# A minibinder for a Bacillota helix-turn-helix transcriptional regulator

Target sequence: MGEKHPTDYYVQFENVDYYLDLGNHISYYRKKAKLTQEQLAKRVGISRSYLSHIEAPNAFQKCSLDTVFKICHALKIEPVQLFLPLP

Starting binder: SLEELARYLDGLAASGESSPTEEELETIREFADEFVPVIVRAMREQGYTVNKKHVRKIRRNVIRTFMMMAFGGPAAEEAAEEEAEAEAQ

Modelled complex:
């Protein structure tokens, strides 16, 4: 268990830019935690609209790293997980 | 450290500038170079084979992410393209 063949991840790894999208990672872990954007935004102390902007595909809006750490804390994940291929 | 990175990027974002100076870009590259090994080690511990091409793509995307946080999307894409061009040589 926990062993994965390099080939099993090859296609995903070739699309590293896609899997390193910060907003997409936040969306993934938020949904895994079964939270709406409103619920997560409330826990973080930001507006739902701002969180929606952060999660948007091709999110080109600035996002403070302090906000990212608060999101990670609320989702109970380590910040490095936002930079790893999605499971 | 992650705390130093957070203070630096958040300070840049608060300035409202949309383009980095050369010094700011180099500082961001230095932070990325500290963080990339952490990502690579975590990936290898999970069983991924991580070669030099993978490391360069990871580095490029870390720089893109930090640039987006500090200056926004246009600057992030420009920096990522510069890294990709340098890596292709």
């Amino acid at each position: 268990m926990g062993e994965k063949h390099p080939t099993d991840y090859y296609v995903q790894f070739e699309n590293v830019d896609y899997y390193l999208d910060l907003g997409n990672h936040i969306s993934y872990y938020r949904k895994k935690a079964k939270l709406t954007q409103e619920q997560l935004a409330k826990r973080v102390g930001i507006s739902r609209s701002y969180l929606s902007h952060i999660e948007a595909p091709n999110a080109f809006q600035k996002c403070s790293l302090d906000t990212v750490f608060k999101i990670c804390h609320a989702l109970k994940i380590e910040p490095v997980q936002l930079f790893l291929p999605l499971p | 450290s992650l705390e130093e990175l957070a203070r630096y990027l958040d300070g840049l974002a608060a300035s409202g500038e949309s383009s980095p100076t050369e010094e700011e870009l180099e500082t961001i590259r230095e932070f990325a170079d500290e963080f990339v090994p952490v990502i690579v080690r975590a990936m290898r511990e999970q069983g991924y084979t991580v070669n030099k091409k993978h490391v360069r793509k990871i580095r490029r995307n870390v720089i893109r992410t930090f640039m987006m946080m500090a200056f926004g999307g246009p600057a992030a894409e420009e920096a990522a393209e510069e890294e990709a061009e340098a890596e292709a040589q």

All structures and effects on binding below were computed, so they are plausible estimates rather than measurements.

## Helix 2 and its neighbouring helices

Step 1 made Gln46→Asp in the binder's helix 2, where the glutamine had grazed target Leu84. The predicted affinity trailed that of the parent sequence, here the starting binder, and the substitution was dropped. The variant could not be docked reliably. A carboxylate near a leucine may have been unfavourable, but no contacts were available to confirm this.

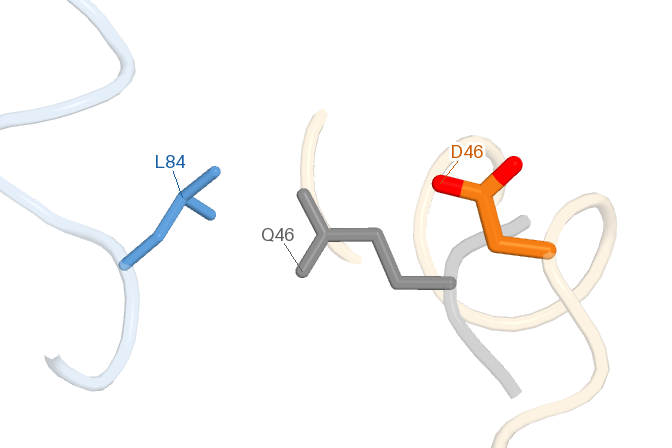
Gln46→Asp near target Leu84, overlaid on the parent's pose, with the old side chain gray, the new one orange and target residues blue. Each close-up shows one of several predicted models, with close polar atoms joined by dashes; the text follows the consensus of the predictions, so the two can differ.

Step 2 combined Ala13→Ser, Ile39→Met and Ala70→Lys. Both alanines had lain at the fringe of target Lys62, while Ile39 had rested on target Phe83. In silico, the trio lowered affinity, and the parent sequence stayed. The pose was again uncertain, leaving the cause unresolved.

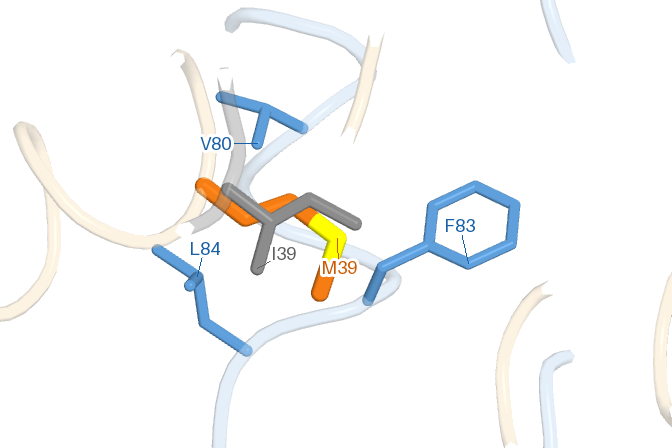
Ile39→Met with target Val80, Phe83 and Leu84.

Step 3 made Ile58→Val and Met69→Phe in helix 3. Ile58 had touched target Phe13, and Met69 target Cys63 and Leu65. Relative to the parent sequence, the pair made a better predicted binder and was carried forward. The pose shifted: Val58 had no stable contact, while the binder's Phe69 reached target Phe60, Cys63, Ser64, Leu65 and Val68. The broad, rigid ring probably filled this largely hydrophobic site better than methionine, although neither substitution was tested alone.

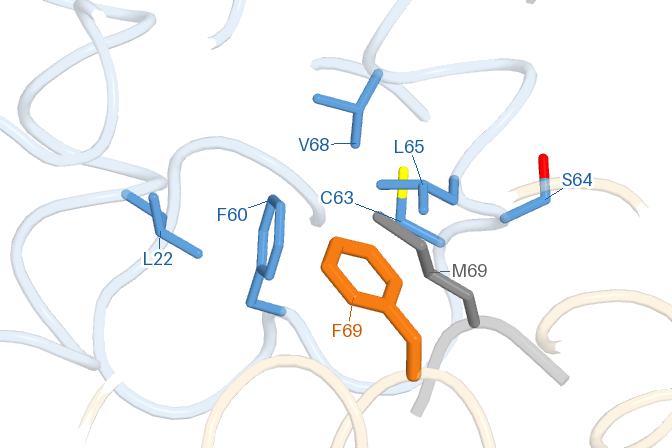
Met69→Phe among target Leu22, Phe60, Cys63, Ser64, Leu65 and Val68.

## The patch from target Phe69 to Leu84

Step 4 made Leu2→Met in helix 1, where leucine had lain against the target's own Phe69 and Pro79. With methionine present, predicted binding appeared essentially unaffected, so leucine stayed. Met2 held the target phenylalanine but not the proline, suggesting some tolerance for other nonpolar shapes here.

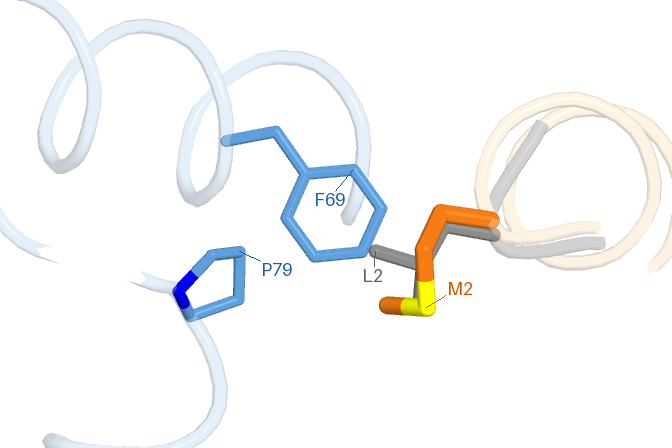
Leu2→Met with target Phe69 and Pro79.

Step 5 altered the binder by Phe35→Met, Ile39→Leu and Lys57→Glu. Phe35 and Ile39 had covered target Val80 and Phe83, and Lys57 had brushed target Asn15. The modelled grip remained about as it was, and the set was not adopted. Met35 and Leu39 left target Val80 but kept Phe83, with Leu39 adding Leu84; Glu57 found no lasting partner. One hydrophobic arrangement seemed to have replaced another.

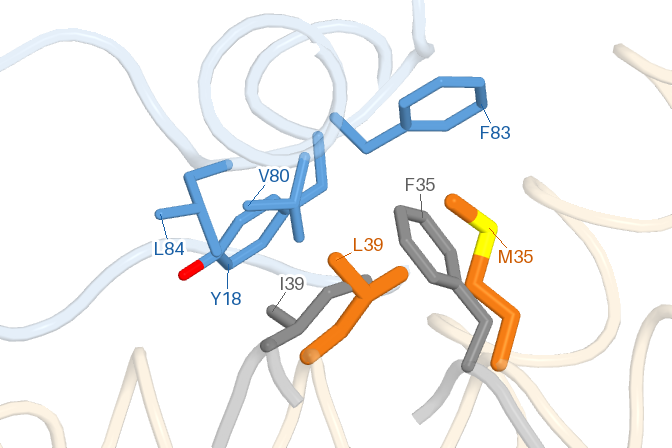
Ile39→Leu and Phe35→Met with target Tyr18, Val80, Phe83 and Leu84.

Step 6 made Val38→Lys in helix 2, replacing a side chain that had leaned on target Val80. Compared with the parent sequence, it produced tighter predicted binding and was kept. Lys38 only skimmed that valine, so the contacts did not explain the gain. Lysine favours helices more than valine does, which may have helped.

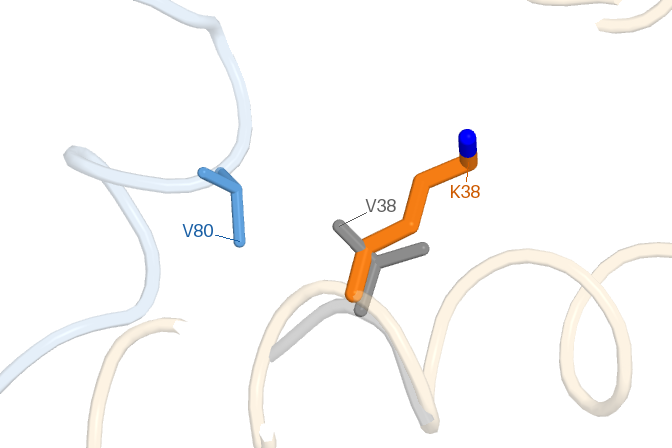
Val38→Lys beside target Val80.

## Around target Leu65 and Phe83

Step 7 paired Met43→Ala with Phe69→Met. The binder's Met43 had touched target Tyr9, and its Phe69 target Leu22, Phe60, Ser64, Leu65 and Val68. The computed affinity fell far below that of the parent sequence, which was retained. In a shifted pose, Ala43 scarcely reached target Phe13 and Leu84, and Met69 held only target Leu65 and Val68. Either loss of nonpolar bulk could have contributed.

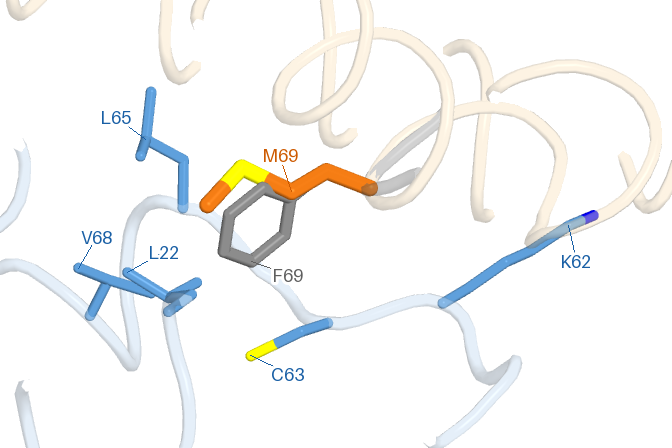
Phe69→Met with target Leu22, Lys62, Cys63, Leu65 and Val68, the old binder overlaid on the new pose.

Step 8 combined Asp10→Glu, Ile39→Val and Lys57→Arg. Asp10, in helix 1, had sat against target Ser64 and Leu65 and hydrogen-bonded to the backbone of Leu65 and Asp66. Ile39 had covered target Val80 and Phe83, and Lys57 had touched target Tyr10. In silico, affinity dropped, and the set was discarded. Val39 kept both partners and Arg57 bonded to the backbone of target Val16, but Glu10 lost its hold. Its extra methylene may have carried the carboxylate out of position.

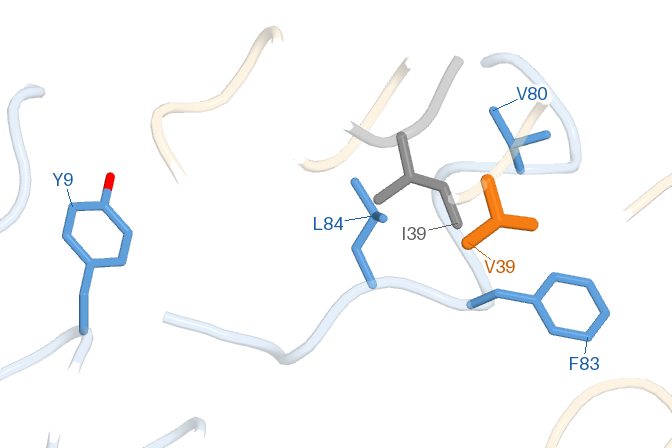
Ile39→Val with target Tyr9, Val80, Phe83 and Leu84.

Step 9 made Ile39→Val again, now with Leu9→Ile. Leu9 had touched target Leu65, and Ile39 target Val80 and Phe83. The pair made the binder a better predicted partner and entered the parent sequence. Both positions kept their contacts, and binder Met43 gained target Leu84. Subtle repacking was a possible cause. The result also suggested that Val39 had not been the main liability in step 8.

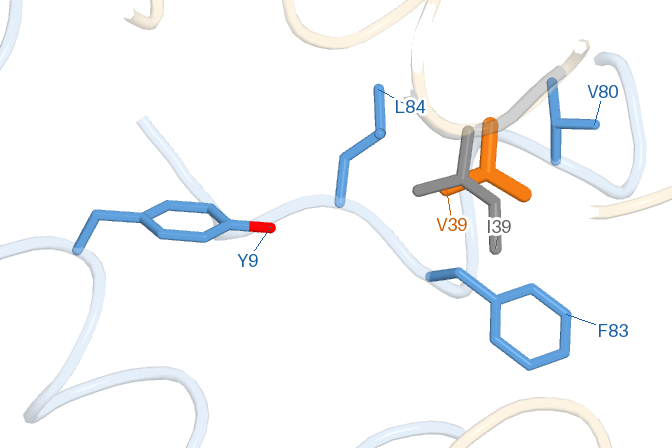
Ile39→Val shown against target Tyr9, Val80, Phe83 and Leu84.

Step 10 paired Leu2→Met with Asp10→Gly. Leu2 had touched target Phe69 and Pro79, while Asp10 had bonded to the backbone of target Leu65 and Asp66. In their presence, predicted binding appeared diminished, and neither was kept. Met2 preserved its contacts, whereas Gly10 made none that lasted. Since Leu2→Met had been roughly neutral in step 4, glycine was the likelier cause: it removed the side-chain hydrogen bonds and also tends to weaken helices.

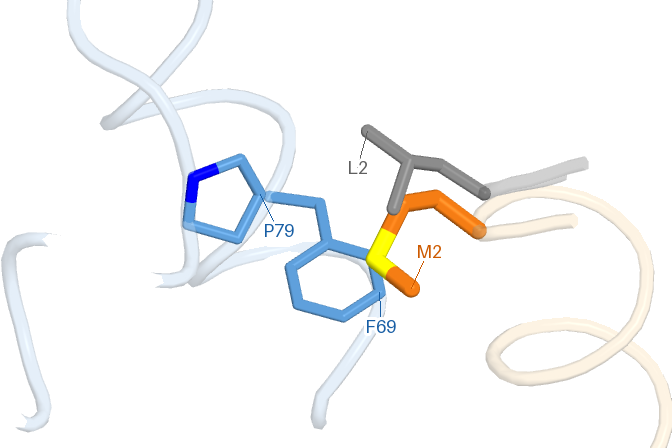
Leu2→Met beside target Phe69 and Pro79.

Step 11 altered the binder by Leu2→Trp and Phe69→Met. Leu2 had met target Phe69 and Pro79, and the binder's Phe69 had spanned target Leu22, Cys63, Ser64, Leu65 and Val68. The modelled grip loosened sharply, so the parent sequence stood. Trp2 added target Val80, but Met69 retained only target Leu65. As in step 7, losing the ring accompanied a large decline, though tryptophan might have shared the blame.

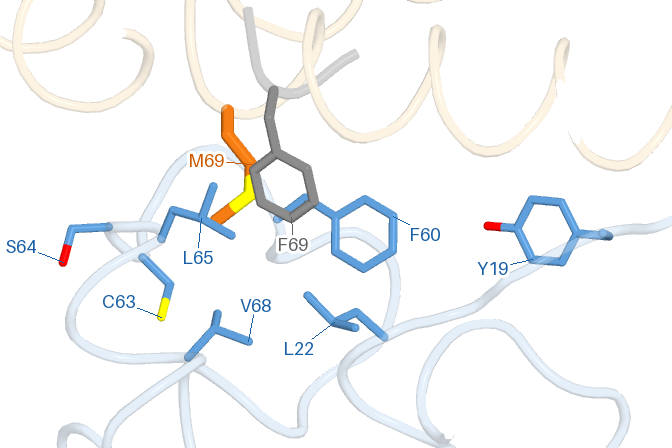
Phe69→Met among target Tyr19, Leu22, Phe60, Cys63, Ser64, Leu65 and Val68.

## The loop at target Tyr9 and Pro85

Step 12 combined Glu3→Arg, Tyr48→Phe and Gly73→Pro. Only Tyr48, in the loop after helix 2, had steadily touched the target, at Tyr9 and Pro85. Compared with the parent sequence, the set produced tighter computed binding and was carried forward. Phe48 kept both partners, so the hydroxyl seemed dispensable, and binder His54 gained a hydrogen bond to target Glu14. Arg3 and Pro73 stayed off the interface. Proline might have stiffened the start of helix 4, but no substitution could be credited individually.

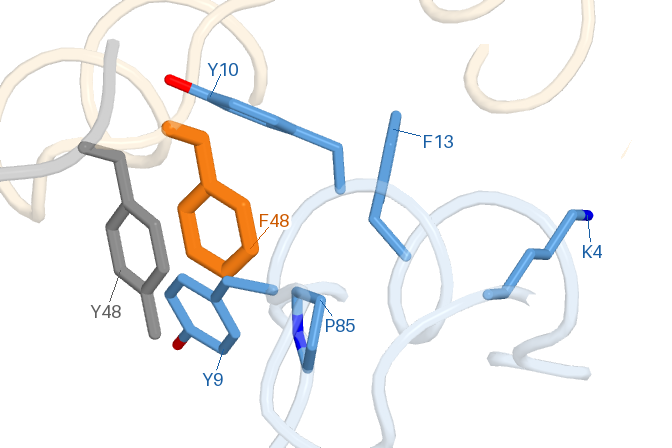
Tyr48→Phe with target Lys4, Tyr9, Tyr10, Phe13 and Pro85.

## Helices 1 and 3 on the target surface

Step 13 made Ile9→Met, Asp10→Gly and Ala42→Ile. Ile9 had touched target Leu65, Asp10 the target's Ser64–Asp66 stretch, and Ala42 target Leu84. The predicted affinity trailed the parent's by a wide margin, and the set was rejected. No dependable pose emerged. Loss of the aspartate was a plausible contributor, given step 10.

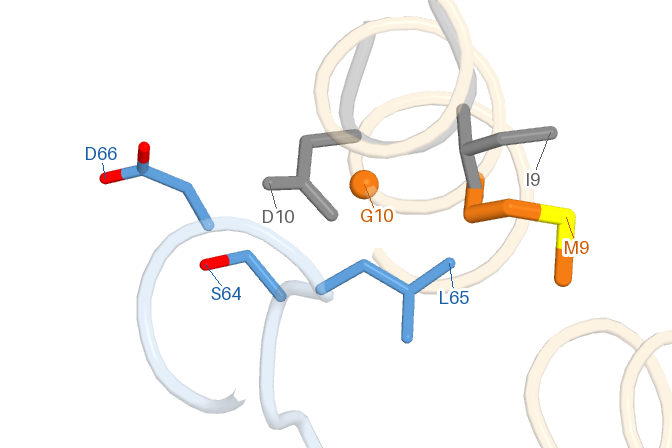
Asp10→Gly and Ile9→Met with target Ser64, Leu65 and Asp66.

Step 14 combined Ala6→Lys, Asp10→Leu and Val39→His. Ala6 had nestled against target Leu65, Asp66 and Phe69, Asp10 had bonded to the nearby backbone, and Val39 had covered target Val80 and Phe83. In silico, affinity dropped steeply, and nothing was kept. The binder could not be placed with confidence. Crowding at position 6, lost hydrogen bonds at 10 and a polar ring at 39 were all possible reasons.

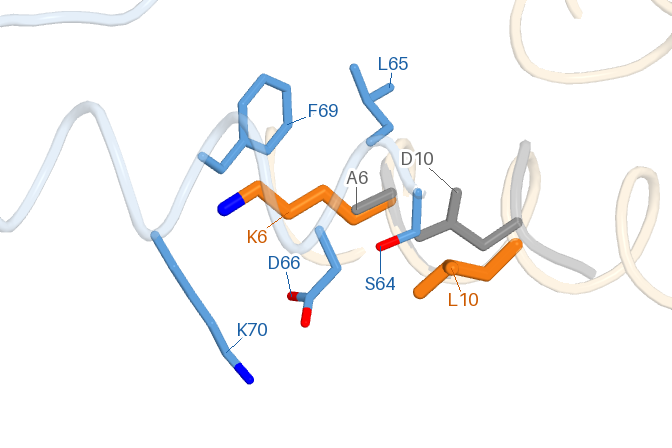
Asp10→Leu and Ala6→Lys overlaid on the parent's pose, with target Ser64, Leu65, Asp66, Phe69 and Lys70.

Step 15 paired Leu2→Phe with Phe69→Gln. Leu2 had touched target Phe69 and Pro79, while the binder's Phe69 had filled the site between target Leu22, Phe60 and Cys63–Val68. Relative to the parent sequence, this made a much poorer predicted binder, which was set aside. Phe2 kept its partners, but Gln69 touched only target Leu65, and binder His54 lost its bond to target Glu14. A flexible, polar amide was probably a poor substitute for the ring.

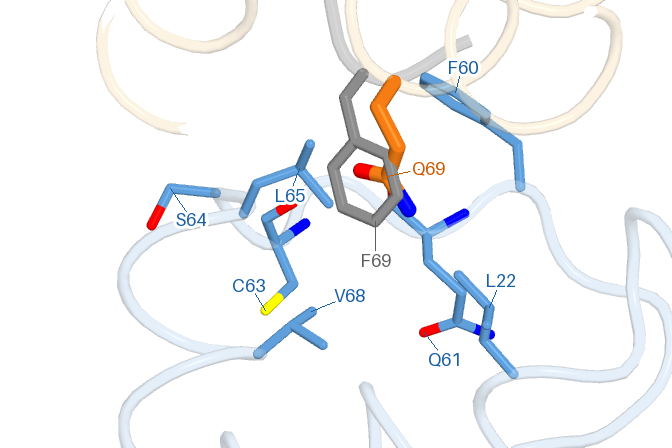
Phe69→Gln among target Leu22, Phe60, Gln61, Cys63, Ser64, Leu65 and Val68.

Step 16 made Leu5→Arg, Gln46→Glu and Arg64→Met. Leu5 had lain on target Leu65 and Phe69, Gln46 had grazed target Tyr9 and Leu84, and Arg64 had rested on target Tyr19. With these present, predicted binding appeared greatly diminished, and the parent sequence stayed. The pose moved, and none of the new residues held a contact. Placing a charge against the hydrophobic partners of Leu5 was a likely cost, and the acid at position 46 echoed step 1.

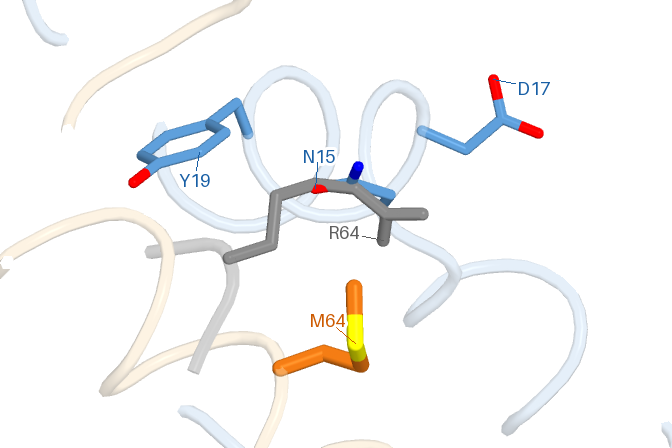
Arg64→Met with target Asn15, Asp17 and Tyr19.

## Helix 2 against target Val80 and Leu84

Step 17 altered the binder by Ala42→Ile alone, where alanine had touched target Leu84. The modelled grip loosened, so alanine remained. Ile42 reached target Val80 as well as Leu84, showing that added contact need not be favourable. A β-branched side chain may have crowded the site or strained the helix, and may also have contributed in step 13.

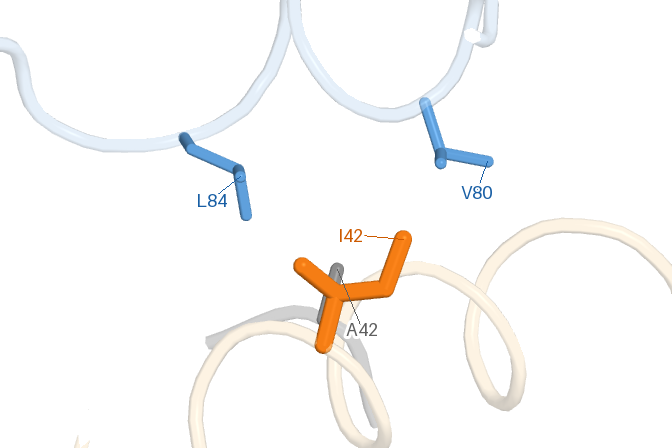
Ala42→Ile with target Val80 and Leu84.

Step 18 combined Phe35→Trp, Ala42→Val and Phe48→Trp. Phe35 had covered target Pro79, Val80 and Phe83, Ala42 target Leu84, and Phe48 target Tyr9 and Pro85. Compared with the parent sequence, the set produced looser predicted binding and was dropped. Trp35 added target Phe69 and Val42 added target Val80, but Trp48 lost target Pro85. Binder Met43 and His54 also left target Phe13, and His54 lost its bond to target Glu14. The extra bulk may have disturbed neighbouring contacts.

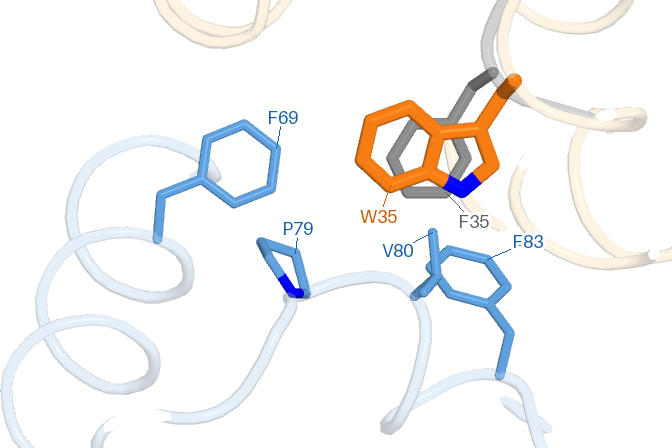
Phe35→Trp with target Phe69, Pro79, Val80 and Phe83.

## What the target wants from a binder

The best design came from step 12 and carried Glu3→Arg, Leu9→Ile, Val38→Lys, Ile39→Val, Tyr48→Phe, Ile58→Val, Met69→Phe and Gly73→Pro. It was predicted to bind far better than the starting binder, with a confidently modelled interface.

Final binder: SLRELARYIDGLAASGESSPTEEELETIREFADEFVPKVVRAMREQGFTVNKKHVRKVRRNVIRTFMMFAFGPPAAEEAAEEEAEAEAQ

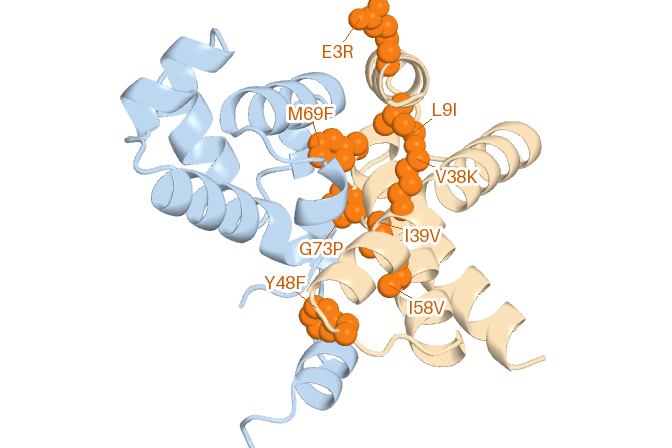
The final complex, with the target pale blue, the binder pale orange and side chains that differ from the start as orange spheres.

The predictions favoured a mostly hydrophobic interface, with phenylalanine at binder position 69 filling the site formed by target Leu22, Phe60, Cys63, Ser64, Leu65 and Val68. In helix 1, they favoured aspartate at position 10, bonded to the backbone of target Leu65 and Asp66, and nonpolar residues at 2, 5, 6 and 9 over target Leu65, Phe69 and Pro79.

Along helix 2 and its loop, they favoured hydrophobic residues at 35 and 39 against target Val80 and Phe83, a small alanine at 42 against target Leu84, and Met43 and Phe48 covering target Tyr9, Phe13, Leu84 and Pro85. In helix 3, binder Lys53, His54 and Lys57 made polar contacts with target Glu14, while Val58, Val62, Arg64, Thr65 and Met68 rested on target aromatic rings; none of these was tested alone.

The predictions argued against methionine or glutamine at binder position 69, replacement of Asp10, β-branched residues at 42 and acids at 46. More tentatively, they disfavoured polar or charged side chains at 5, 6 and 39, and enlarging residues merely to add contact.